User: The target is a ParE-like toxin domain-containing protein from Enterobacterales.

Target sequence: MQLAEFRICQRATPSVVRKATRFIAAWQRGERIYKRLQTNGYIKIDIGPFWRLLSKDGGGHWHLMSHEAYNREIKK

Starting nanobody, numbered sequentially along the chain: DVQLVESGGGLVQPGGSLRLSCAASGRTSSIYMTGWFRQAPGKAREFVVAIYGGISIKDAVSLEGRFTISRDNAKNTVYLQINSLRPEDTAVYYCASAVDDSDDDDSDFFGFDYWGQGTLVTVSS

Folding the sequences together gives this model.
Amino acid sequence: MQLAEFRICQRATPSVVRKATRFIAAWQRGERIYKRLQTNGYIKIDIGPFWRLLSKDGGGHWHLMSHEAYNREIKK
Amino acid sequence: DVQLVESGGGLVQPGGSLRLSCAASGRTSSIYMTGWFRQAPGKAREFVVAIYGGISIKDAVSLEGRFTISRDNAKNTVYLQINSLRPEDTAVYYCASAVDDSDDDDSDFFGFDYWGQGTLVTVSS
């Protein structure tokens, strides 16, 4: 079975990475733990107030990034 | 303690493939993450990929998808598959593991506790 994956855009604490890992595993199982953005159709998962998992292709590729980087990315 | 032994390095032609192995022994049940790093001559050690909870974790600066991590739990062995090898992939490749430690949110995620001695990959024309 091919492993699910995500990419890290900024170094994060072990706690953040553990949470991201759990969310990606849930996504792989088909759980709906994400929110869809109305303006561009991207999906995201919040990890506390300061971190986000973002996918621009409906879950094909996930990127873990700071909330600040996420805000810049979704305005493009 | 955990001991890590890498193998599978060698001399290969550009465009070739290699599978590196990282065999773990000792307190292997305490390992929550295993990763691969590499260090080319005269350069800093570079993160390649890690496996944590069955999920692959890569740096966002892509290595073009040529590096794939996998695990065989029955053998306590983690693999790095390297495809489409290029001369710039020439490096010593290190396996590293992280074990259960405190919930210290100040630590760098890539704070690995145990390291192998490395296996040399040389890509030459």

Reply: All structures here, and all gains, losses and ties in binding, are computed rather than measured.

User: Does changing the nanobody's tyrosine 52 to glycine and serine 56 to valine gain or lose affinity?

Reply: It loses a great deal of predicted affinity. In CDR2, Tyr52 lies against the target's helical Val17 and Arg18, while Ser56 touches target Leu3 and Glu5 and forms backbone hydrogen bonds with Ala4 and Phe6. The mutant has no reliable pose. Losing the ring may matter, but the changes aren't separated.

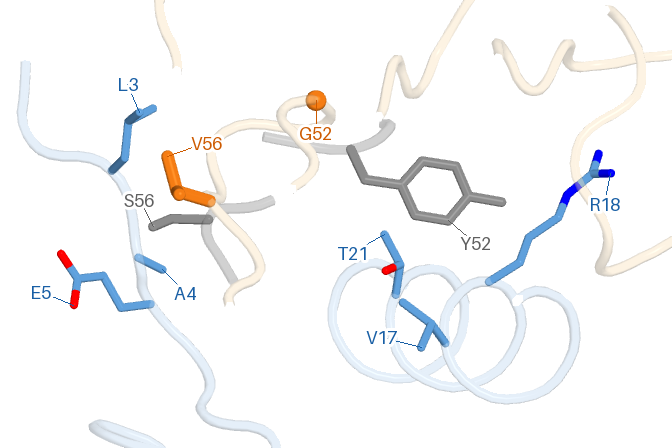
Tyrosine 52 to glycine and serine 56 to valine near target Leu3, Glu5, Val17 and Arg18, with old side chains gray, new ones orange and target residues blue. Throughout, dashed lines are the polar contacts of just the one model drawn; the text counts only contacts that most of the models share.

User: Is a mutant with tyrosine 52 to glycine and aspartate 108 to glycine a stronger binder?

Reply: No, it is predicted to be far weaker. Besides removing the ring, it removes the acid through which CDR3's Asp108 forms a salt bridge with target Arg11. Glycines also loosen loops, which could contribute.

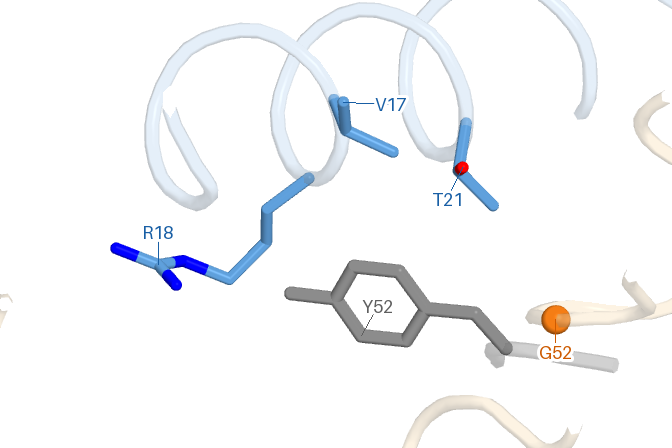
Tyrosine 52 to glycine beside target Val17, Arg18 and Thr21.

User: Should I worry about glycine 54 to aspartate with phenylalanine 110 to tyrosine?

Reply: Yes, binding is predicted to worsen sharply. Gly54 in CDR2 only grazes target Leu3 and Ala4, and Phe110 in CDR3 grazes target Ile8 and Arg11. Such light contacts don't explain why the complex becomes uncertain.

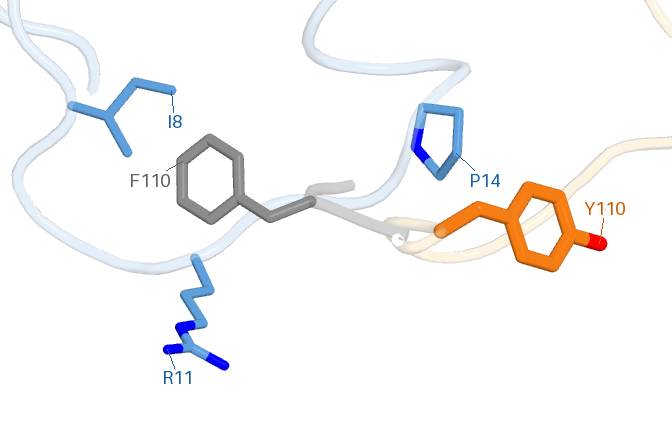
Phenylalanine 110 to tyrosine, overlaid on the earlier pose, near target Ile8, Arg11 and Pro14.

User: Classify binding with glycine 54 to aspartate and aspartate 100 to glutamate: increased, decreased or unchanged?

Reply: Greatly decreased, in the prediction. Asp100 in CDR3 has no consistent target contact and Gly54 is peripheral, so the contacts offer no clear cause.

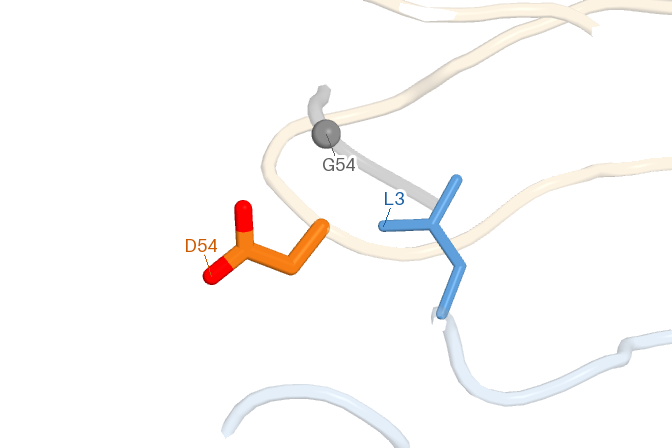
Glycine 54 to aspartate beside target Leu3.

User: Is binding worse or better with isoleucine 55 to valine and aspartate 59 to asparagine?

Reply: Better, as modelled, so this mutant becomes the working design. In CDR2, the shorter Val55 keeps target Ala4, Phe6 and Thr21 but gives up Ile24 and Ala25. Asp59 brushes target Arg7 and Ile8, the neutral Asn59 only Ile8. The nanobody's Phe47 also gains contact with Ile8. Neither change can be credited separately here.

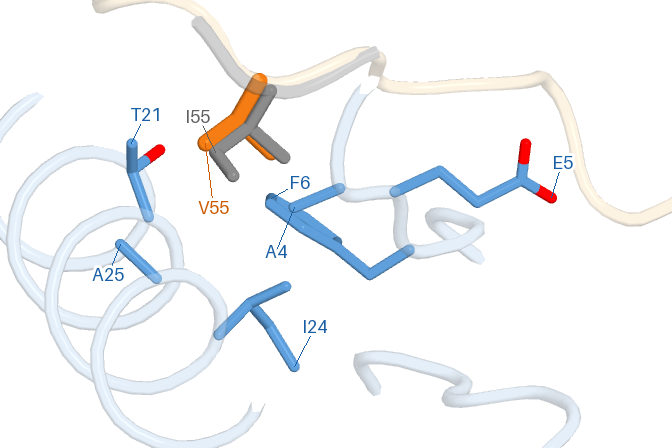
Isoleucine 55 to valine among target Ala4, Phe6, Thr21, Ile24 and Ala25.

User: Does isoleucine 57 to methionine with aspartate 101 to tryptophan gain or lose affinity against the working design?

Reply: It loses heavily in the prediction. Ile57 in CDR2 rests on target Phe6 and Ile8, and Asp101 in CDR3 now pairs with target Arg18. A more flexible side chain on that hydrophobic strand surface, or the lost charge pair, could explain the lack of a dependable pose.

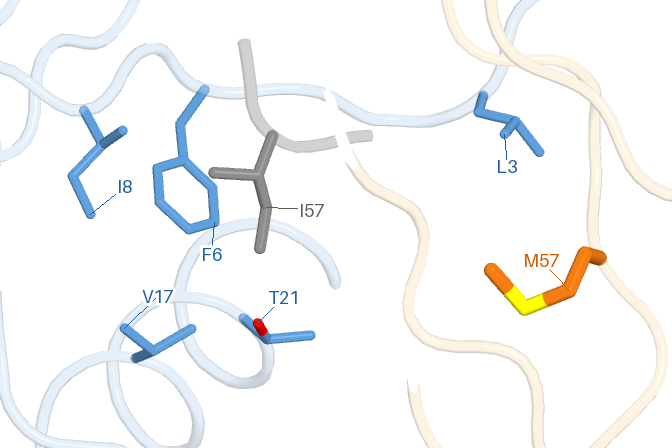
Isoleucine 57 to methionine, overlaid on the earlier pose, near target Phe6 and Ile8.

User: Does serine 56 to threonine alone make a stronger binder?

Reply: No, a much weaker one is predicted. Ser56 pairs its backbone with target Ala4 and Phe6. Threonine keeps the hydroxyl and adds just a methyl, yet no convincing complex forms. The contacts don't say why.

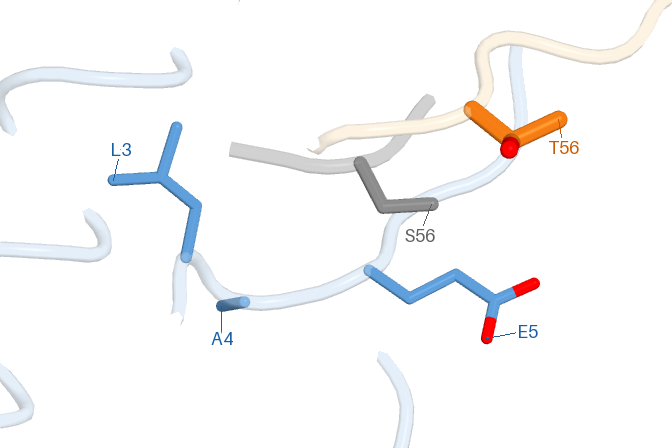
Serine 56 to threonine beside target Leu3, Ala4 and Glu5.

User: I'm worried tyrosine 52 to histidine with phenylalanine 110 to glutamate might wreck binding. Should I be?

Reply: Yes, predicted binding falls steeply. In the working design, Tyr52 covers target Val17, Arg18 and Thr21 and hydrogen-bonds to Arg18, while Phe110 leans on target Arg11. Both replacements are smaller and more polar, so lost packing may outweigh any attraction between glutamate and arginine.

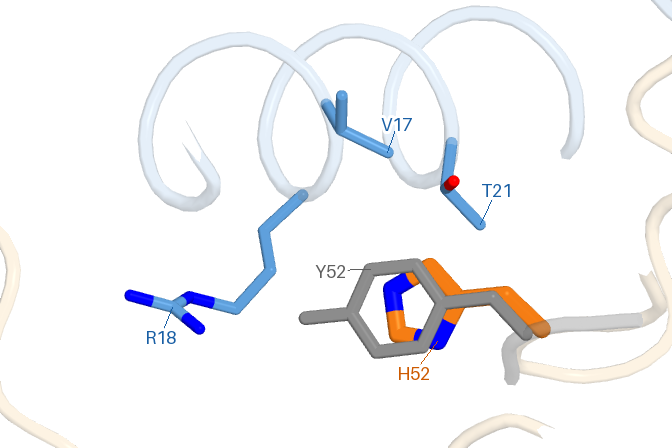
Tyrosine 52 to histidine beside target Val17, Arg18 and Thr21.

User: How would you classify serine 56 to phenylalanine with aspartate 101 to glutamate?

Reply: Predicted binding is greatly decreased. A large ring might crowd target Leu3 and Glu5, and the longer acid might misalign the salt bridge to target Arg18. Without a trustworthy pose, both remain guesses.

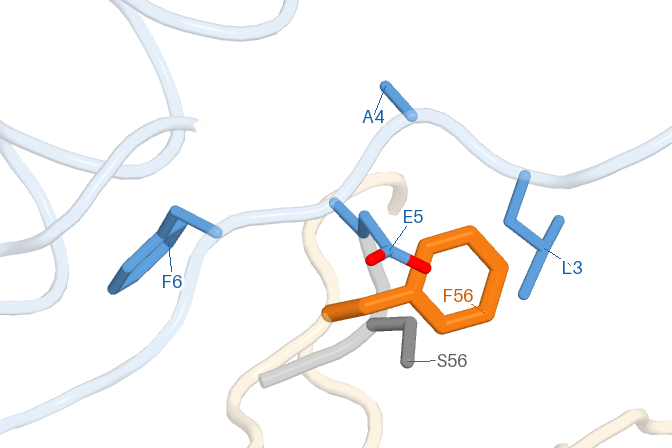
Serine 56 to phenylalanine, overlaid on the earlier pose, near target Leu3, Glu5 and Phe6.

User: Worse or better with phenylalanine 109 to isoleucine and phenylalanine 110 to arginine?

Reply: Far worse, as computed. Phe109 in CDR3 sits against target Ile8 and Val17, with a backbone hydrogen bond to Ala12. The mutant drops both rings, possibly uncovering that hydrophobic patch, and its new arginine could repel target Arg11.

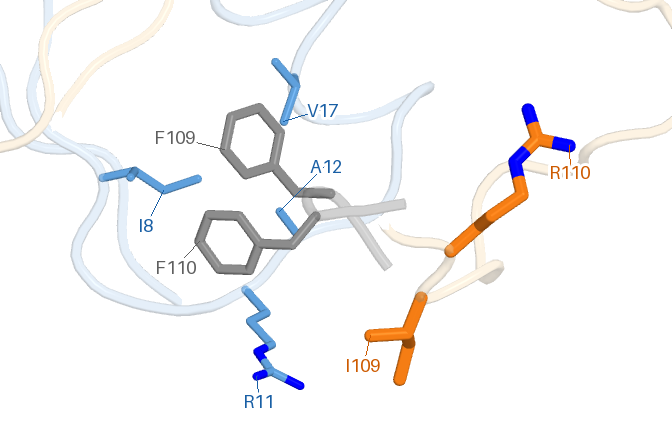
Phenylalanine 109 to isoleucine and phenylalanine 110 to arginine, overlaid on the earlier pose, near target Ile8, Arg11 and Val17.

User: Is affinity gained or lost with tyrosine 52 to arginine and asparagine 59 to lysine?

Reply: Much is predicted to be lost. Arginine replaces the ring beside target Arg18, and lysine replaces a residue that skims target Ile8, next to Arg7. Extra positive charge plausibly suits this arginine-rich face poorly, though losing tyrosine might suffice.

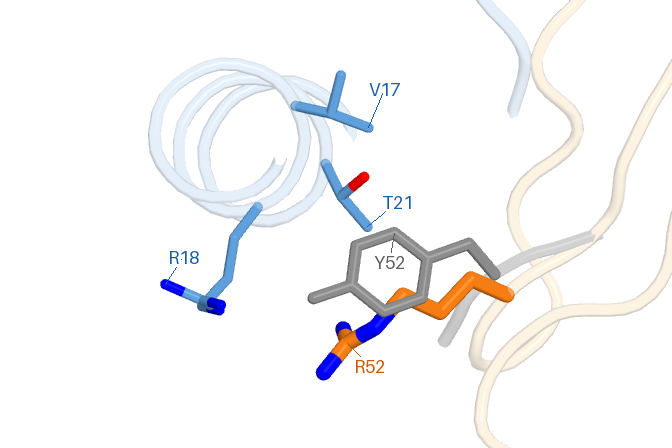
Tyrosine 52 to arginine, overlaid on the earlier pose, near target Val17, Arg18 and Thr21.

User: Does returning valine 55 to isoleucine give a stronger binder?

Reply: No, it is predicted to bind about as well, and Val55 stays. Isoleucine keeps target Ala4, Phe6 and Thr21 and regains Ile24 and Ala25, apparently to little benefit. This suggests that Asn59 accounts for the earlier gain, although its sparse contact doesn't show how.

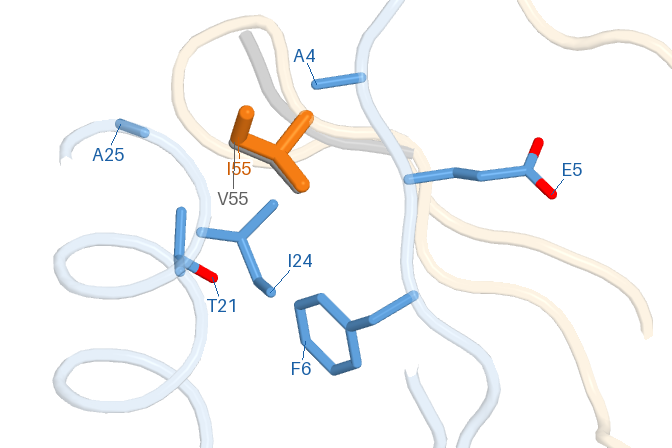
Valine 55 to isoleucine among target Ala4, Phe6, Thr21, Ile24 and Ala25.

User: Should I worry about tyrosine 52 to isoleucine?

Reply: Yes, binding is expected to worsen greatly. This lone change shows that Tyr52 itself matters to the prediction. Isoleucine is hydrophobic, but lacks the flat ring and hydroxyl that probably suit target Val17, Arg18 and Thr21.

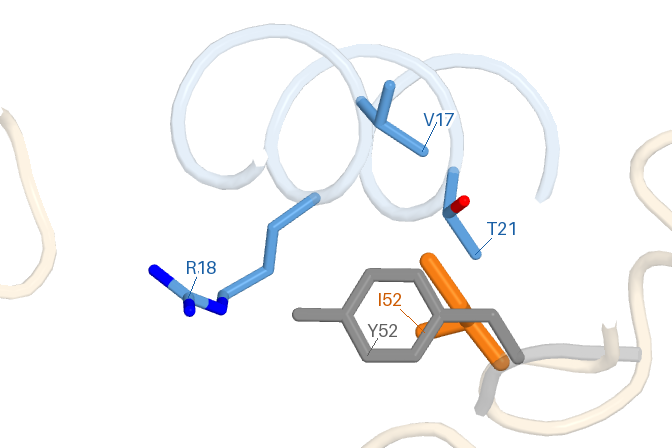
Tyrosine 52 to isoleucine beside target Val17, Arg18 and Thr21.

User: Classify serine 56 to valine on its own.

Reply: Predicted binding is increased, and Val56 joins the working design. It preserves serine's contacts with target Leu3 and Glu5 and the backbone bonds to Ala4 and Phe6. Elsewhere, the nanobody's Ile51, Ala60 and Phe109 lose contact with target Leu3, Arg7 and Ile8, respectively.

Valine may suit Leu3 because it is small and nonpolar. Shape alone can't be the reason, since the similarly branched threonine fares badly. The first mutant's loss now points toward Gly52.

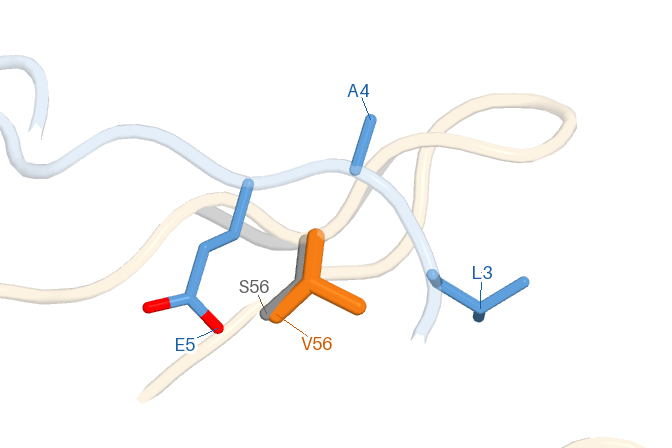
Serine 56 to valine beside target Leu3, Ala4 and Glu5.

User: Is binding worse or better with isoleucine 57 to threonine?

Reply: Much worse, in the model. Threonine is shorter and brings a hydroxyl to where Ile57 meets target Phe6 and Ile8. That surface seems to need a well-fitting hydrophobic partner.

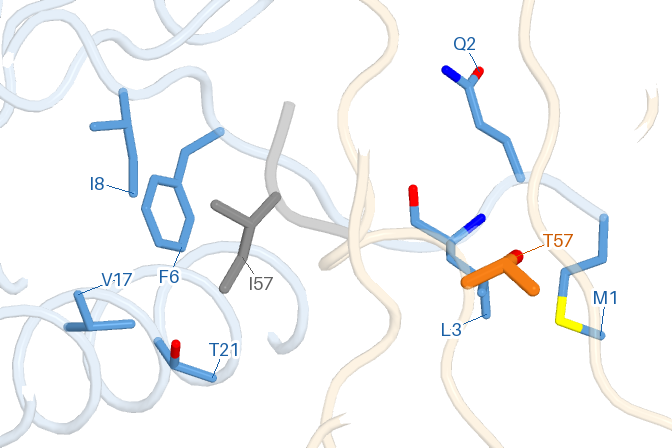
Isoleucine 57 to threonine, overlaid on the earlier pose, near target Phe6 and Ile8.

User: Does tyrosine 52 to leucine with phenylalanine 110 to tyrosine gain or lose affinity?

Reply: It suffers a large predicted loss. Leucine takes the ring off the target helix, while tyrosine adds a hydroxyl where Phe110 now contacts target Ile8 and Val17. Either could disturb the packing.

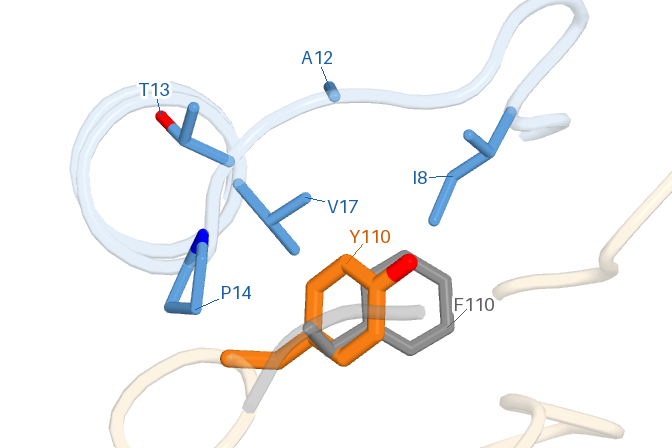
Phenylalanine 110 to tyrosine near target Ile8, Pro14 and Val17.

User: Is the mutant with tyrosine 52 to leucine and valine 55 to leucine stronger?

Reply: No, it is modelled as far weaker. Val55 currently reaches target Ala4, Phe6, Thr21, Ile24 and Ala25, and leucine branches differently. But every mutant lacking Tyr52 loses a reliable pose, so this says little about Leu55.

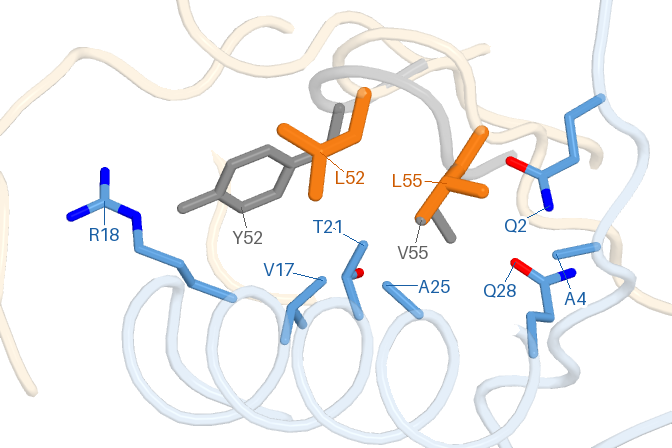
Tyrosine 52 to leucine and valine 55 to leucine near target Ala4, Val17, Arg18 and Thr21.

User: Might glycine 54 to aspartate with phenylalanine 110 to leucine wreck binding?

Reply: No, it is predicted to enhance it, and both changes are kept. Asp54, like glycine, only grazes target Leu3 and Ala4. Leu110 holds target Val17 but releases Ile8, which the nanobody's Phe109 regains, while its Ala60 recovers target Arg7. The smaller leucine may give Phe109 room, though neither change is isolated. Asp54 is evidently tolerated here, despite appearing in earlier losses.

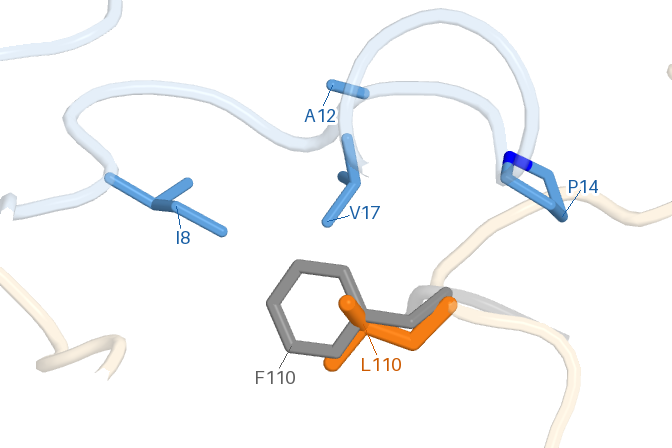
Phenylalanine 110 to leucine near target Ile8, Pro14 and Val17.

User: Which design is best overall, and what does this target want?

Reply: That last mutant, carrying Asp54, Val55, Val56, Asn59 and Leu110, has a confidently modelled interface and far better predicted binding than the start.

Final sequence: DVQLVESGGGLVQPGGSLRLSCAASGRTSSIYMTGWFRQAPGKAREFVVAIYGDVVIKNAVSLEGRFTISRDNAKNTVYLQINSLRPEDTAVYYCASAVDDSDDDDSDFLGFDYWGQGTLVTVSS

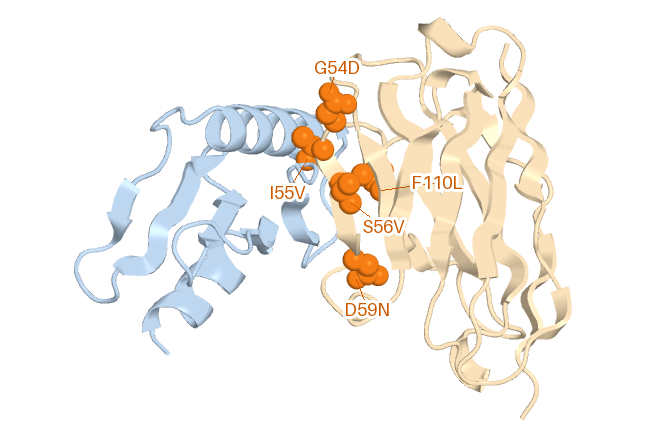
The final complex, with the target pale blue, the nanobody pale orange and side chains differing from the start as orange spheres.

The predictions favor a nanobody that runs alongside the target's strand, with the backbones of Val56, Lys58 and Ala60 bonding to target Ala4, Phe6 and Ile8. They favor valine at 56, isoleucine at 57 against target Phe6 and Ile8, either valine or isoleucine at 55, and probably asparagine at 59.

Against the target's helix, they favor Tyr52 on Arg18 and Thr21. In CDR3, the best design keeps hydrophobic residues, with Phe109 on target Ile8 and Arg11 and Leu110 on target Val17. It also retains salt bridges from Lys58 to target Glu5 and Asp103 to target Arg18, though neither is tested by a change.

The clearest things to avoid are replacing Tyr52 and putting threonine at 56 or 57. A bulky ring at 56, changes to Asp101 and polar or charged residues at 110 also look unfavorable, but only on the evidence of paired changes.